# Changing a nanobody against ribonuclease VapC

The starting design is a nanobody that sits against ribonuclease VapC from Pseudomonadota, mainly through its CDR1 and CDR2 loops. All structures and outcomes here are computed predictions, not laboratory measurements.

Target sequence: MIAVDTNILVRCLTLDDPAHVPAAKALLAHGDGVFVAKTVLLELEWVLRAAYKLSQPTIQSALEKLLGLPNLSVENPNHVAQALDGYSRGLDFADALHLAASPADEGLFSFDARFVSVAAAAGHLVRLAGSVPAAPGA

Starting binder: EVQLVESGGGLVQAGGSLGLSCSASGLSVEDYAMGWYRQAPGKQREFVARIFGLDVTKYADTVKGRFTISRDNAKNTVYLQMNSLKPEDTAVYYCSSLVDLEDAYWGQGTLVTVSS

The predicted pose of the binder on its target:
């Protein structure tokens, strides 16, 4: 099993560097399997949005098609699946992935009220940090 | 030498459909981000659709749900299926192949006229 970095995936998806596209495609088609880390997926979404100016629905489609490749394995696939669902419901991809990777017992804290609201609508516990009660006995 | 040749343009009534083709030589369409642009008389050339790797697609808002970009790697050809055509879709349609931000290949265009 090999691993690929973000740039290999970017070449395969955007086709923006024809000199390197065939080599990147050959690695992505590696017969013994290809591993993609969660941090690579996180960076990939950011690159496609920030550098290539792709919209959220286009990036969603790109990530889903990439992860549908039969020879590709992703780190913590249940976390990635939850993150993609959250992304489709309006969460930033980074927020969705952080939430999916977080313990569920006390919840994830954030200053972002929109993150709290959208996550709650999707059935996930995110707490607004500014709502923590004062310590007793002060 | 890269050549892109569009075909399939013509006159069609509003509400109708038309399929455009772009035959490529000198490059493999599967290895390039292929796109369609259009230019109406007196207006700037505008983006219509693009197909990326793994058949990821992008559309201009004005054509979403009506137009479909696709490719046939065996024929080295890119297609634009245009449905529910409107008079404002009247334009010369250009096929493109992006190499980098400074060097995009272009076809000579095919005229589409949509009558009301």
């Amino acid at each position: 099993m090999i691993a690929v970095d973000t740039n290999i995936l970017v070449r395969c998806l955007t086709l923006d560097d024809p000199a390197h596209v065939p080599a990147a495609k050959a690695l992505l088609a590696h017969g013994d399997g290809v591993f993609v880390a969660k941090t690579v997926l996180l960076e990939l979404e950011w690159v496609l949005r920030a550098a290539y100016k792709l919209s959220q629905p286009t990036i969603q489609s790109a990530l889903e098609k990439l992860l549908g490749l039969p020879n590709l394995s992703v780190e913590n696939p249940n976390h990635v699946a939850q993150a993609l669902d959250g992304y489709s419901r309006g969460l930033d991809f980074a927020d969705a992935l952080h939430l999916a990777a977080s313990p569920a017992d006390e919840g994830l804290f954030s200053f972002d009220a929109r993150f709290v609201s959208v996550a709650a609508a999707a059935g996930h516990l995110v707490r607004l940090a500014g709502s923590v009660p004062a310590a007793p006995g002060a | 030498e890269v050549q892109l040749v569009e075909s399939g343009g013509g006159l069609v009534q509003a509400g109708g459909s038309l399929g455009l083709s772009c035959s490529a030589s000198g490059l493999s369409v599967e290895d390039y981000a292929m796109g369609w642009y259009r230019q109406a008389p007196g207006k700037q050339r505008e983006f219509v659709a693009r197909i990326f790797g793994l058949d990821v697609t992008k559309y201009a808002d004005t054509v979403k749900g009506r137009f479909t970009i696709s490719r046939d790697n065996a024929k080295n050809t890119v297609y634009l299926q245009m449905n529910s055509l409107k008079p404002e879709d009247t334009a010369v349609y250009y096929c493109s192949s992006l190499v980098d931000l400074e060097d995009a290949y272009w076809g000579q265009g095919t005229l589409v006229t949509v009558s009301s």

Numbering runs sequentially along each chain, not by an antibody scheme. In the binder's CDR2, L54 nestles among target L13, K65, L66 and L69, flanked by hydrogen bonds from the G53 and D55 backbones. Binder F52 meets T14 and the target's own L54. In CDR1, E30 and D31 engage target K25, while Y32 joins CDR3's V99 against target P18.

Each mutant is compared with the parent, the best design so far.

## L54Q

Is L54Q harmful or helpful?

Result: Very harmful, the prediction suggests. The binder's leucine lies among target L13, K65, L66 and L69, whereas the mutant cannot be placed reliably. A polar amide probably suits this greasy patch poorly.

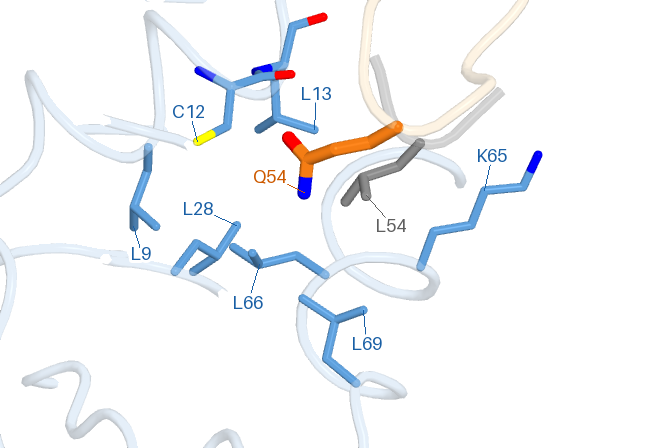
L54Q overlaid on the parent's pose, with the old side chain gray, the new one orange, and target residues including L13, L66 and L69 blue. Here and below, any dashes link polar atoms that lie close in one sampled model; only those that persist from model to model count as bonds in the text.

## D55W

Does D55W damage the interface?

Result: Yes, predicted binding suffers greatly. Binder D55 bonds to target K65 through its backbone, and with tryptophan no dependable pose emerges. Added bulk or the loss of negative charge near the lysine could be responsible.

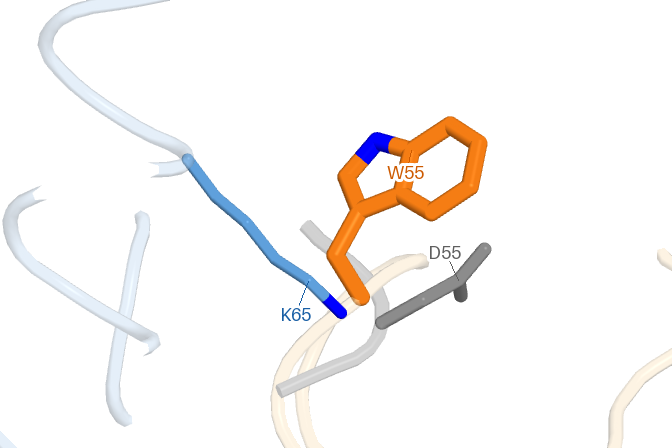
D55W overlaid on the parent's pose beside target K65.

## F52H/K58R/L98A

How does F52H/K58R/L98A fare against the parent?

Result: It is predicted to fare worse. Binder F52 rests against target T14 and L54, but histidine only grazes L13, T14 and L15. Arginine leans more firmly on target T58, and alanine gives up a faint touch on L15. Lost phenylalanine packing is a plausible cause, though no change is isolated.

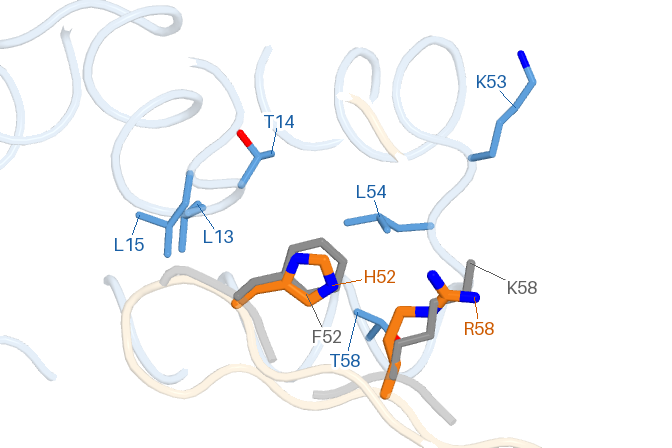
F52H and K58R near target T14, L54 and T58.

## D100K

Does D100K help or harm?

Result: It helps in the model, and this mutant becomes the parent. Binder D100 has no lasting contact, while K100 forms a backbone-to-backbone hydrogen bond with target D16. Reversing the charge may let CDR3 approach the acidic target pair D16 and D17.

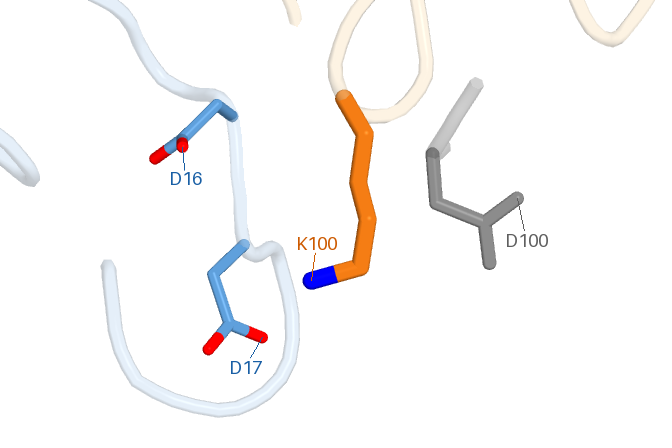
D100K beside target D16 and D17.

## G53V

Is the interface damaged by G53V?

Result: Yes, binding is expected to suffer severely. Binder G53 hydrogen-bonds to the backbone of target L13, while the valine mutant finds no convincing placement. Such a close approach probably leaves no room for a branched side chain.

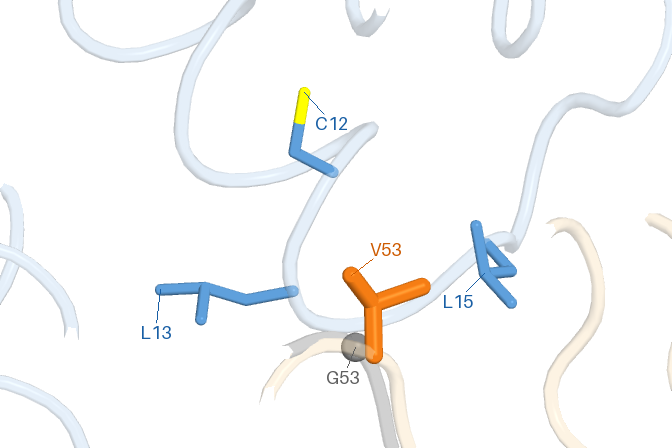
G53V near target C12, L13 and L15.

## D31H

How does D31H compare with the parent?

Result: It fares about equally in the prediction and is not kept. Histidine retains contact with target V21 and adds P22, but gives up the salt bridge to K25. Binder E30 takes over that pairing, which may compensate.

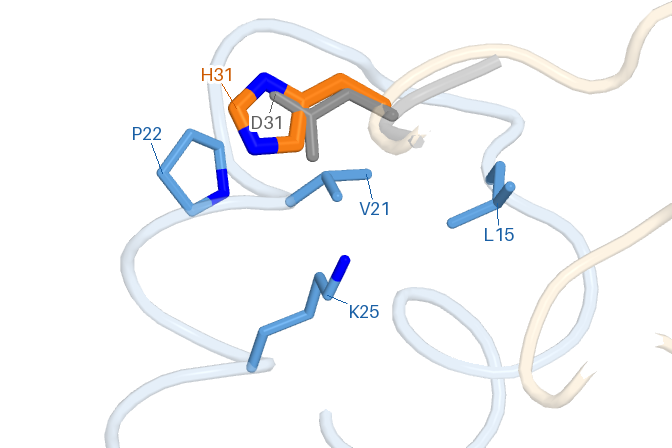
D31H beside target V21, P22 and K25.

## K58E

Is K58E harmful or helpful?

Result: Helpful, by prediction, and it joins D100K in the parent. The lysine brushes target T58, and the glutamate brushes target L54, S55 and T58. Contacts this faint do not explain the gain.

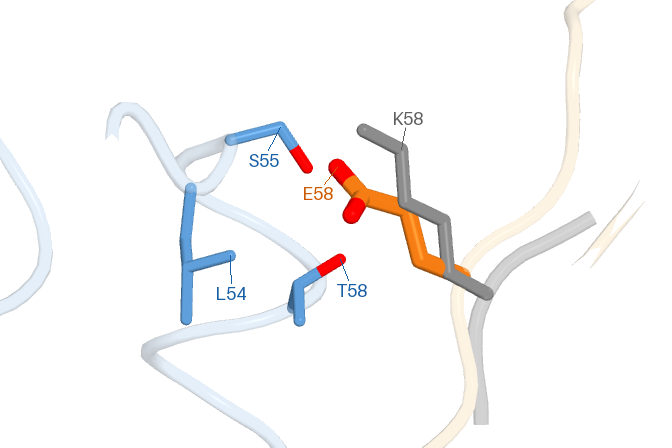
K58E near target L54, S55 and T58.

## F52Y/V99Y/L101M

Does F52Y/V99Y/L101M weaken the interface?

Result: No, predicted binding holds, and the parent stays. Tyrosine at binder position 52 preserves the contacts with target T14 and L54. Y99 trades valine's light touch on target D16 for packing against P18, and M101 reaches target Y52 where leucine had no stable partner. The added contacts bring no clear benefit in this combination.

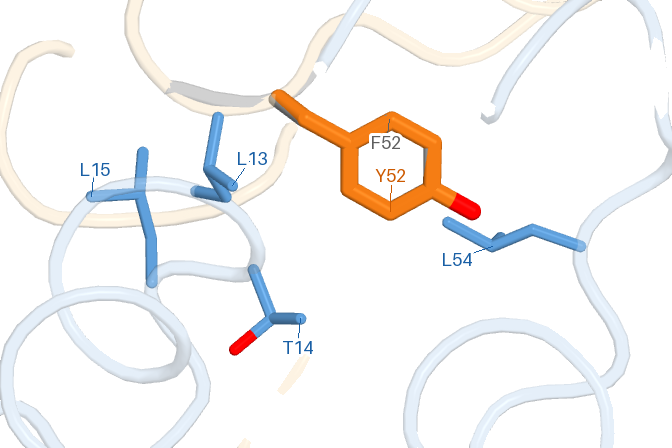
F52Y among target L13, T14, L15 and L54.

## K100Y

How does K100Y fare beside the parent?

Result: About equally, as modelled, so lysine stays. In this parent, K100 forms a salt bridge with target D17, while tyrosine lies against target D16 and Y52. Aromatic packing seems to offset the lost charge pair.

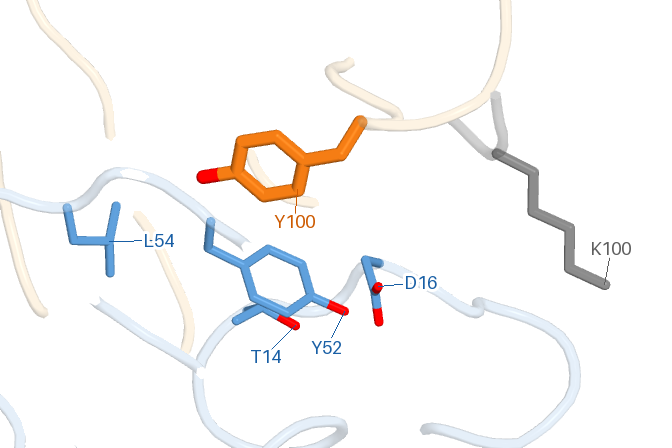
K100Y near target D16 and Y52, with the parent overlaid on the new pose.

## Y32T/V99Y/L101M

Is Y32T/V99Y/L101M a help or a hindrance?

Result: A predicted help, and all three changes enter the parent. Binder position 32 leaves target P18 and skims L15, while Y99 takes up P18. M101, unlike the leucine, contacts target A51 and Y52 and bonds to D16 through its backbone. Binder A33 gains packing and a backbone hydrogen bond with target L15, and binder E58 bonds to target T58.

The same CDR3 changes were neutral alongside F52Y. Shrinking residue 32 may make room for Y99, though Y32T is not tested alone.

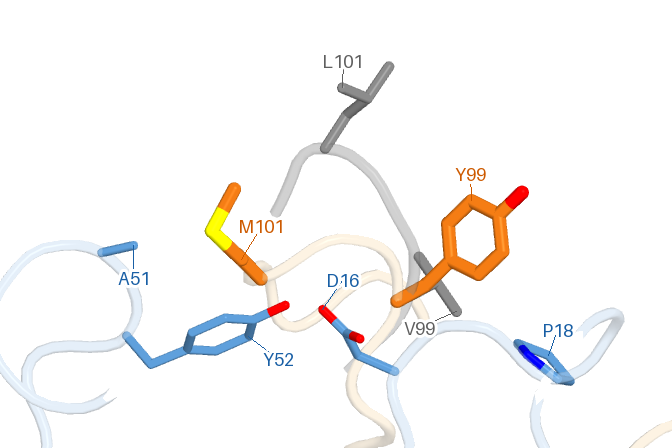
L101M and V99Y near target D16, P18, A51 and Y52, with the parent overlaid on the new pose.

## E102R

Does E102R damage the interface?

Result: No, binding is expected to hold, and the change is not kept. Neither residue engages the target consistently. Binder K100 loses its salt bridge to target D17, suggesting again that this pair is dispensable.

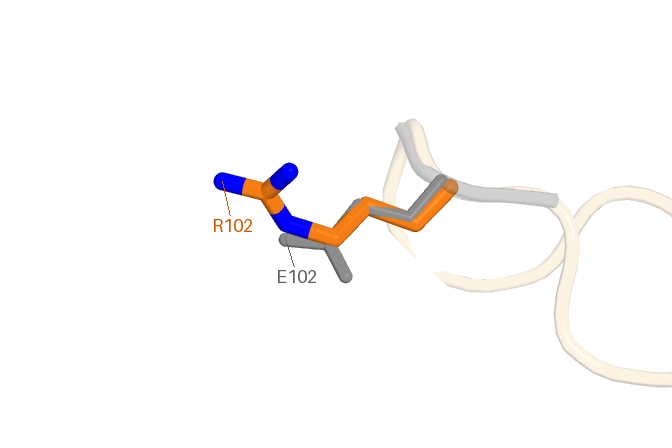
E102R, with no target residue near enough to draw.

## Y99S

How does Y99S fare against the parent?

Result: Worse, according to the model. Serine exchanges the ring's contact with target P18 for a hydrogen bond to the D16 backbone. Binder A33 loses its hold on target L15, and binder E58 its packing against T58, so tyrosine may steady the wider interface.

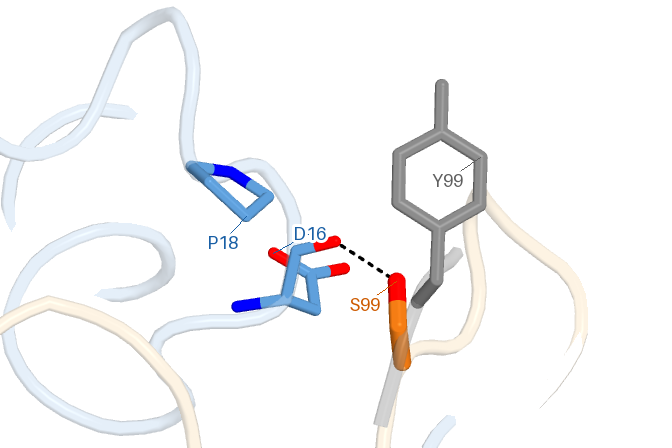
Y99S beside target D16 and P18.

## Y99H

Is Y99H harmful or helpful?

Result: Harmful, the computation suggests. Histidine still meets target P18, yet the same contacts of binder A33 and E58 disappear. A smaller, more polar ring apparently cannot stand in for tyrosine.

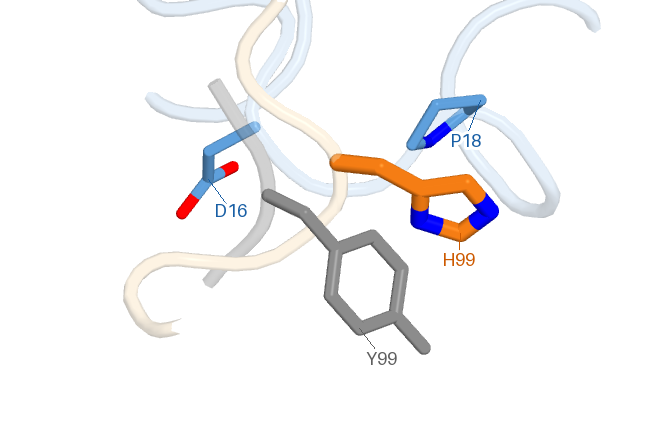
Y99H beside target D16 and P18.

## Y99R

Does Y99R hurt the interface?

Result: Yes, predicted binding suffers. Arginine also reaches target P18, and those A33 and E58 contacts again vanish from the binder. Taken with serine and histidine, this suggests that tyrosine's particular shape matters beyond simply touching the proline.

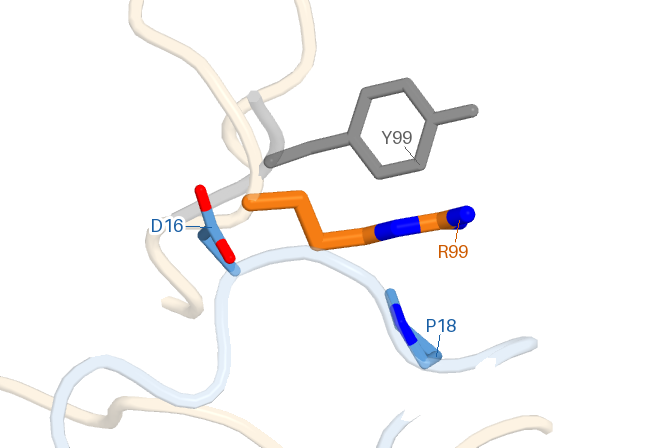
Y99R beside target D16 and P18.

## L54F

How does L54F compare with the parent?

Result: It is predicted to fare about equally, so leucine stays. Phenylalanine keeps target L13, K65 and L69, swaps L66 for C12, and bonds to K65 through its backbone. Binder E58 adds a hydrogen bond to the backbone of target S55. Given the glutamine outcome, this patch seems to need a hydrophobic residue but allow some latitude in size.

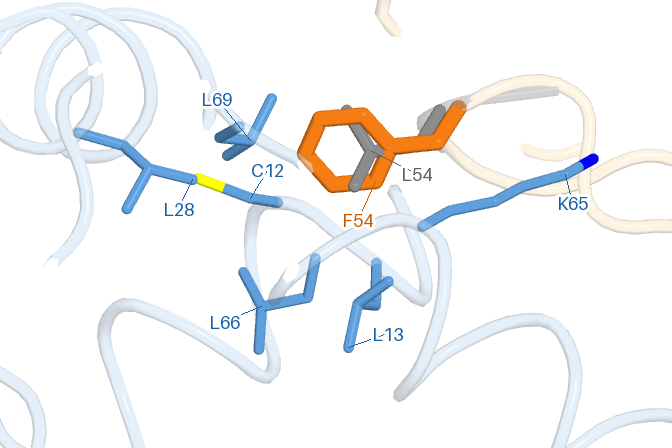
L54F among target C12, L13, K65, L66 and L69.

## D31N/G53A/M101I

Does D31N/G53A/M101I help or harm?

Result: It harms predicted binding greatly. Asparagine reduces the salt bridge with target K25 to a hydrogen bond. Alanine keeps the backbone bond to target L13 and presses against L13 and L15, while binder L54 loses L13. Isoleucine forfeits methionine's contacts, and binder L98 and K100 lose theirs with target D16. Crowding in CDR2 and a loosened CDR3 could both contribute, but their effects cannot be separated.

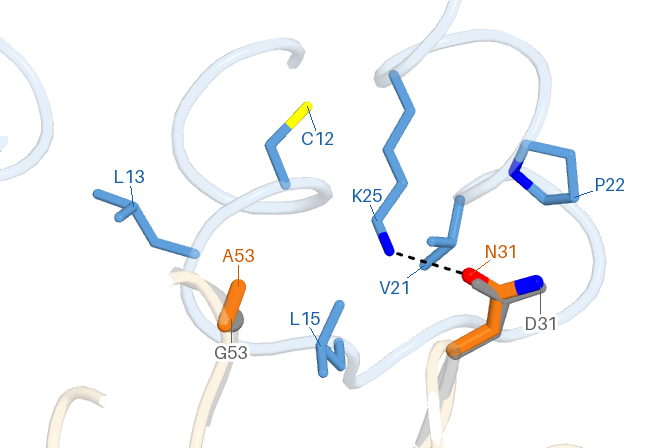
D31N and G53A near target L13, L15, V21 and K25.

## E30F/D31Y/L98V

Does E30F/D31Y/L98V damage the interface?

Result: Yes, binding suffers in the model. Both new rings lie against target K25, replacing a hydrogen bond and a salt bridge, and valine loses leucine's contact with target D16. Binder A33 releases target L15, and binder E58 no longer packs against T58. Removing both acids near K25 may be costly, though L98V could share the blame.

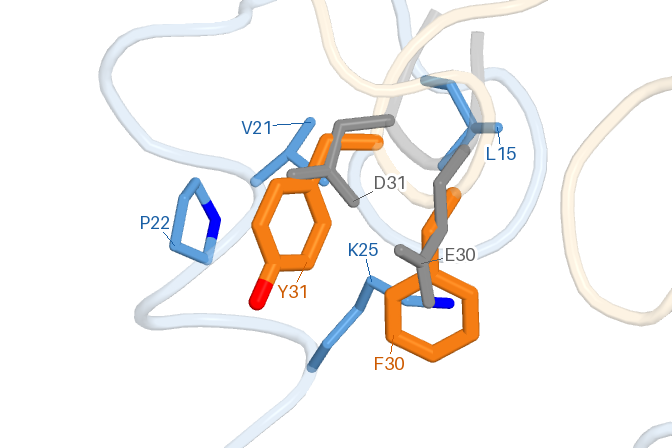
D31Y and E30F beside target V21, P22 and K25.

## Y32T/K58E/V99Y/D100K/L101M

The best design overall carries these five changes. It is predicted to bind far better than the starting design, with a confidently modelled interface.

Final binder: EVQLVESGGGLVQAGGSLGLSCSASGLSVEDTAMGWYRQAPGKQREFVARIFGLDVTEYADTVKGRFTISRDNAKNTVYLQMNSLKPEDTAVYYCSSLYKMEDAYWGQGTLVTVSS

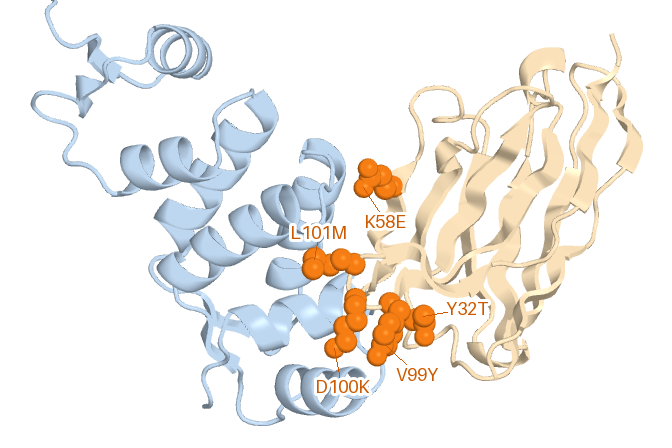
The final complex, with the target pale blue, the binder pale orange, and side chains that differ from the start as orange spheres.

## What this target wants from a binder

In the binder's CDR2, the predictions favor glycine at 53 for a close approach to target L13, and leucine or phenylalanine at 54 for the hydrophobic patch. They also favor a large aromatic at 52, retaining D55, and glutamate over lysine at 58.

In CDR3, they favor tyrosine at 99 against target P18 and methionine at 101 against target A51 and Y52, in combination with threonine at CDR1 position 32. Near target D16, position 100 accepts lysine or tyrosine. CDR1 appears best served by an acid near target K25 and by A33 lying against target L15.

The changes to avoid are glutamine at 54, added bulk at 53, tryptophan at 55, a return to aspartate at 100, and serine, histidine or arginine in place of Y99.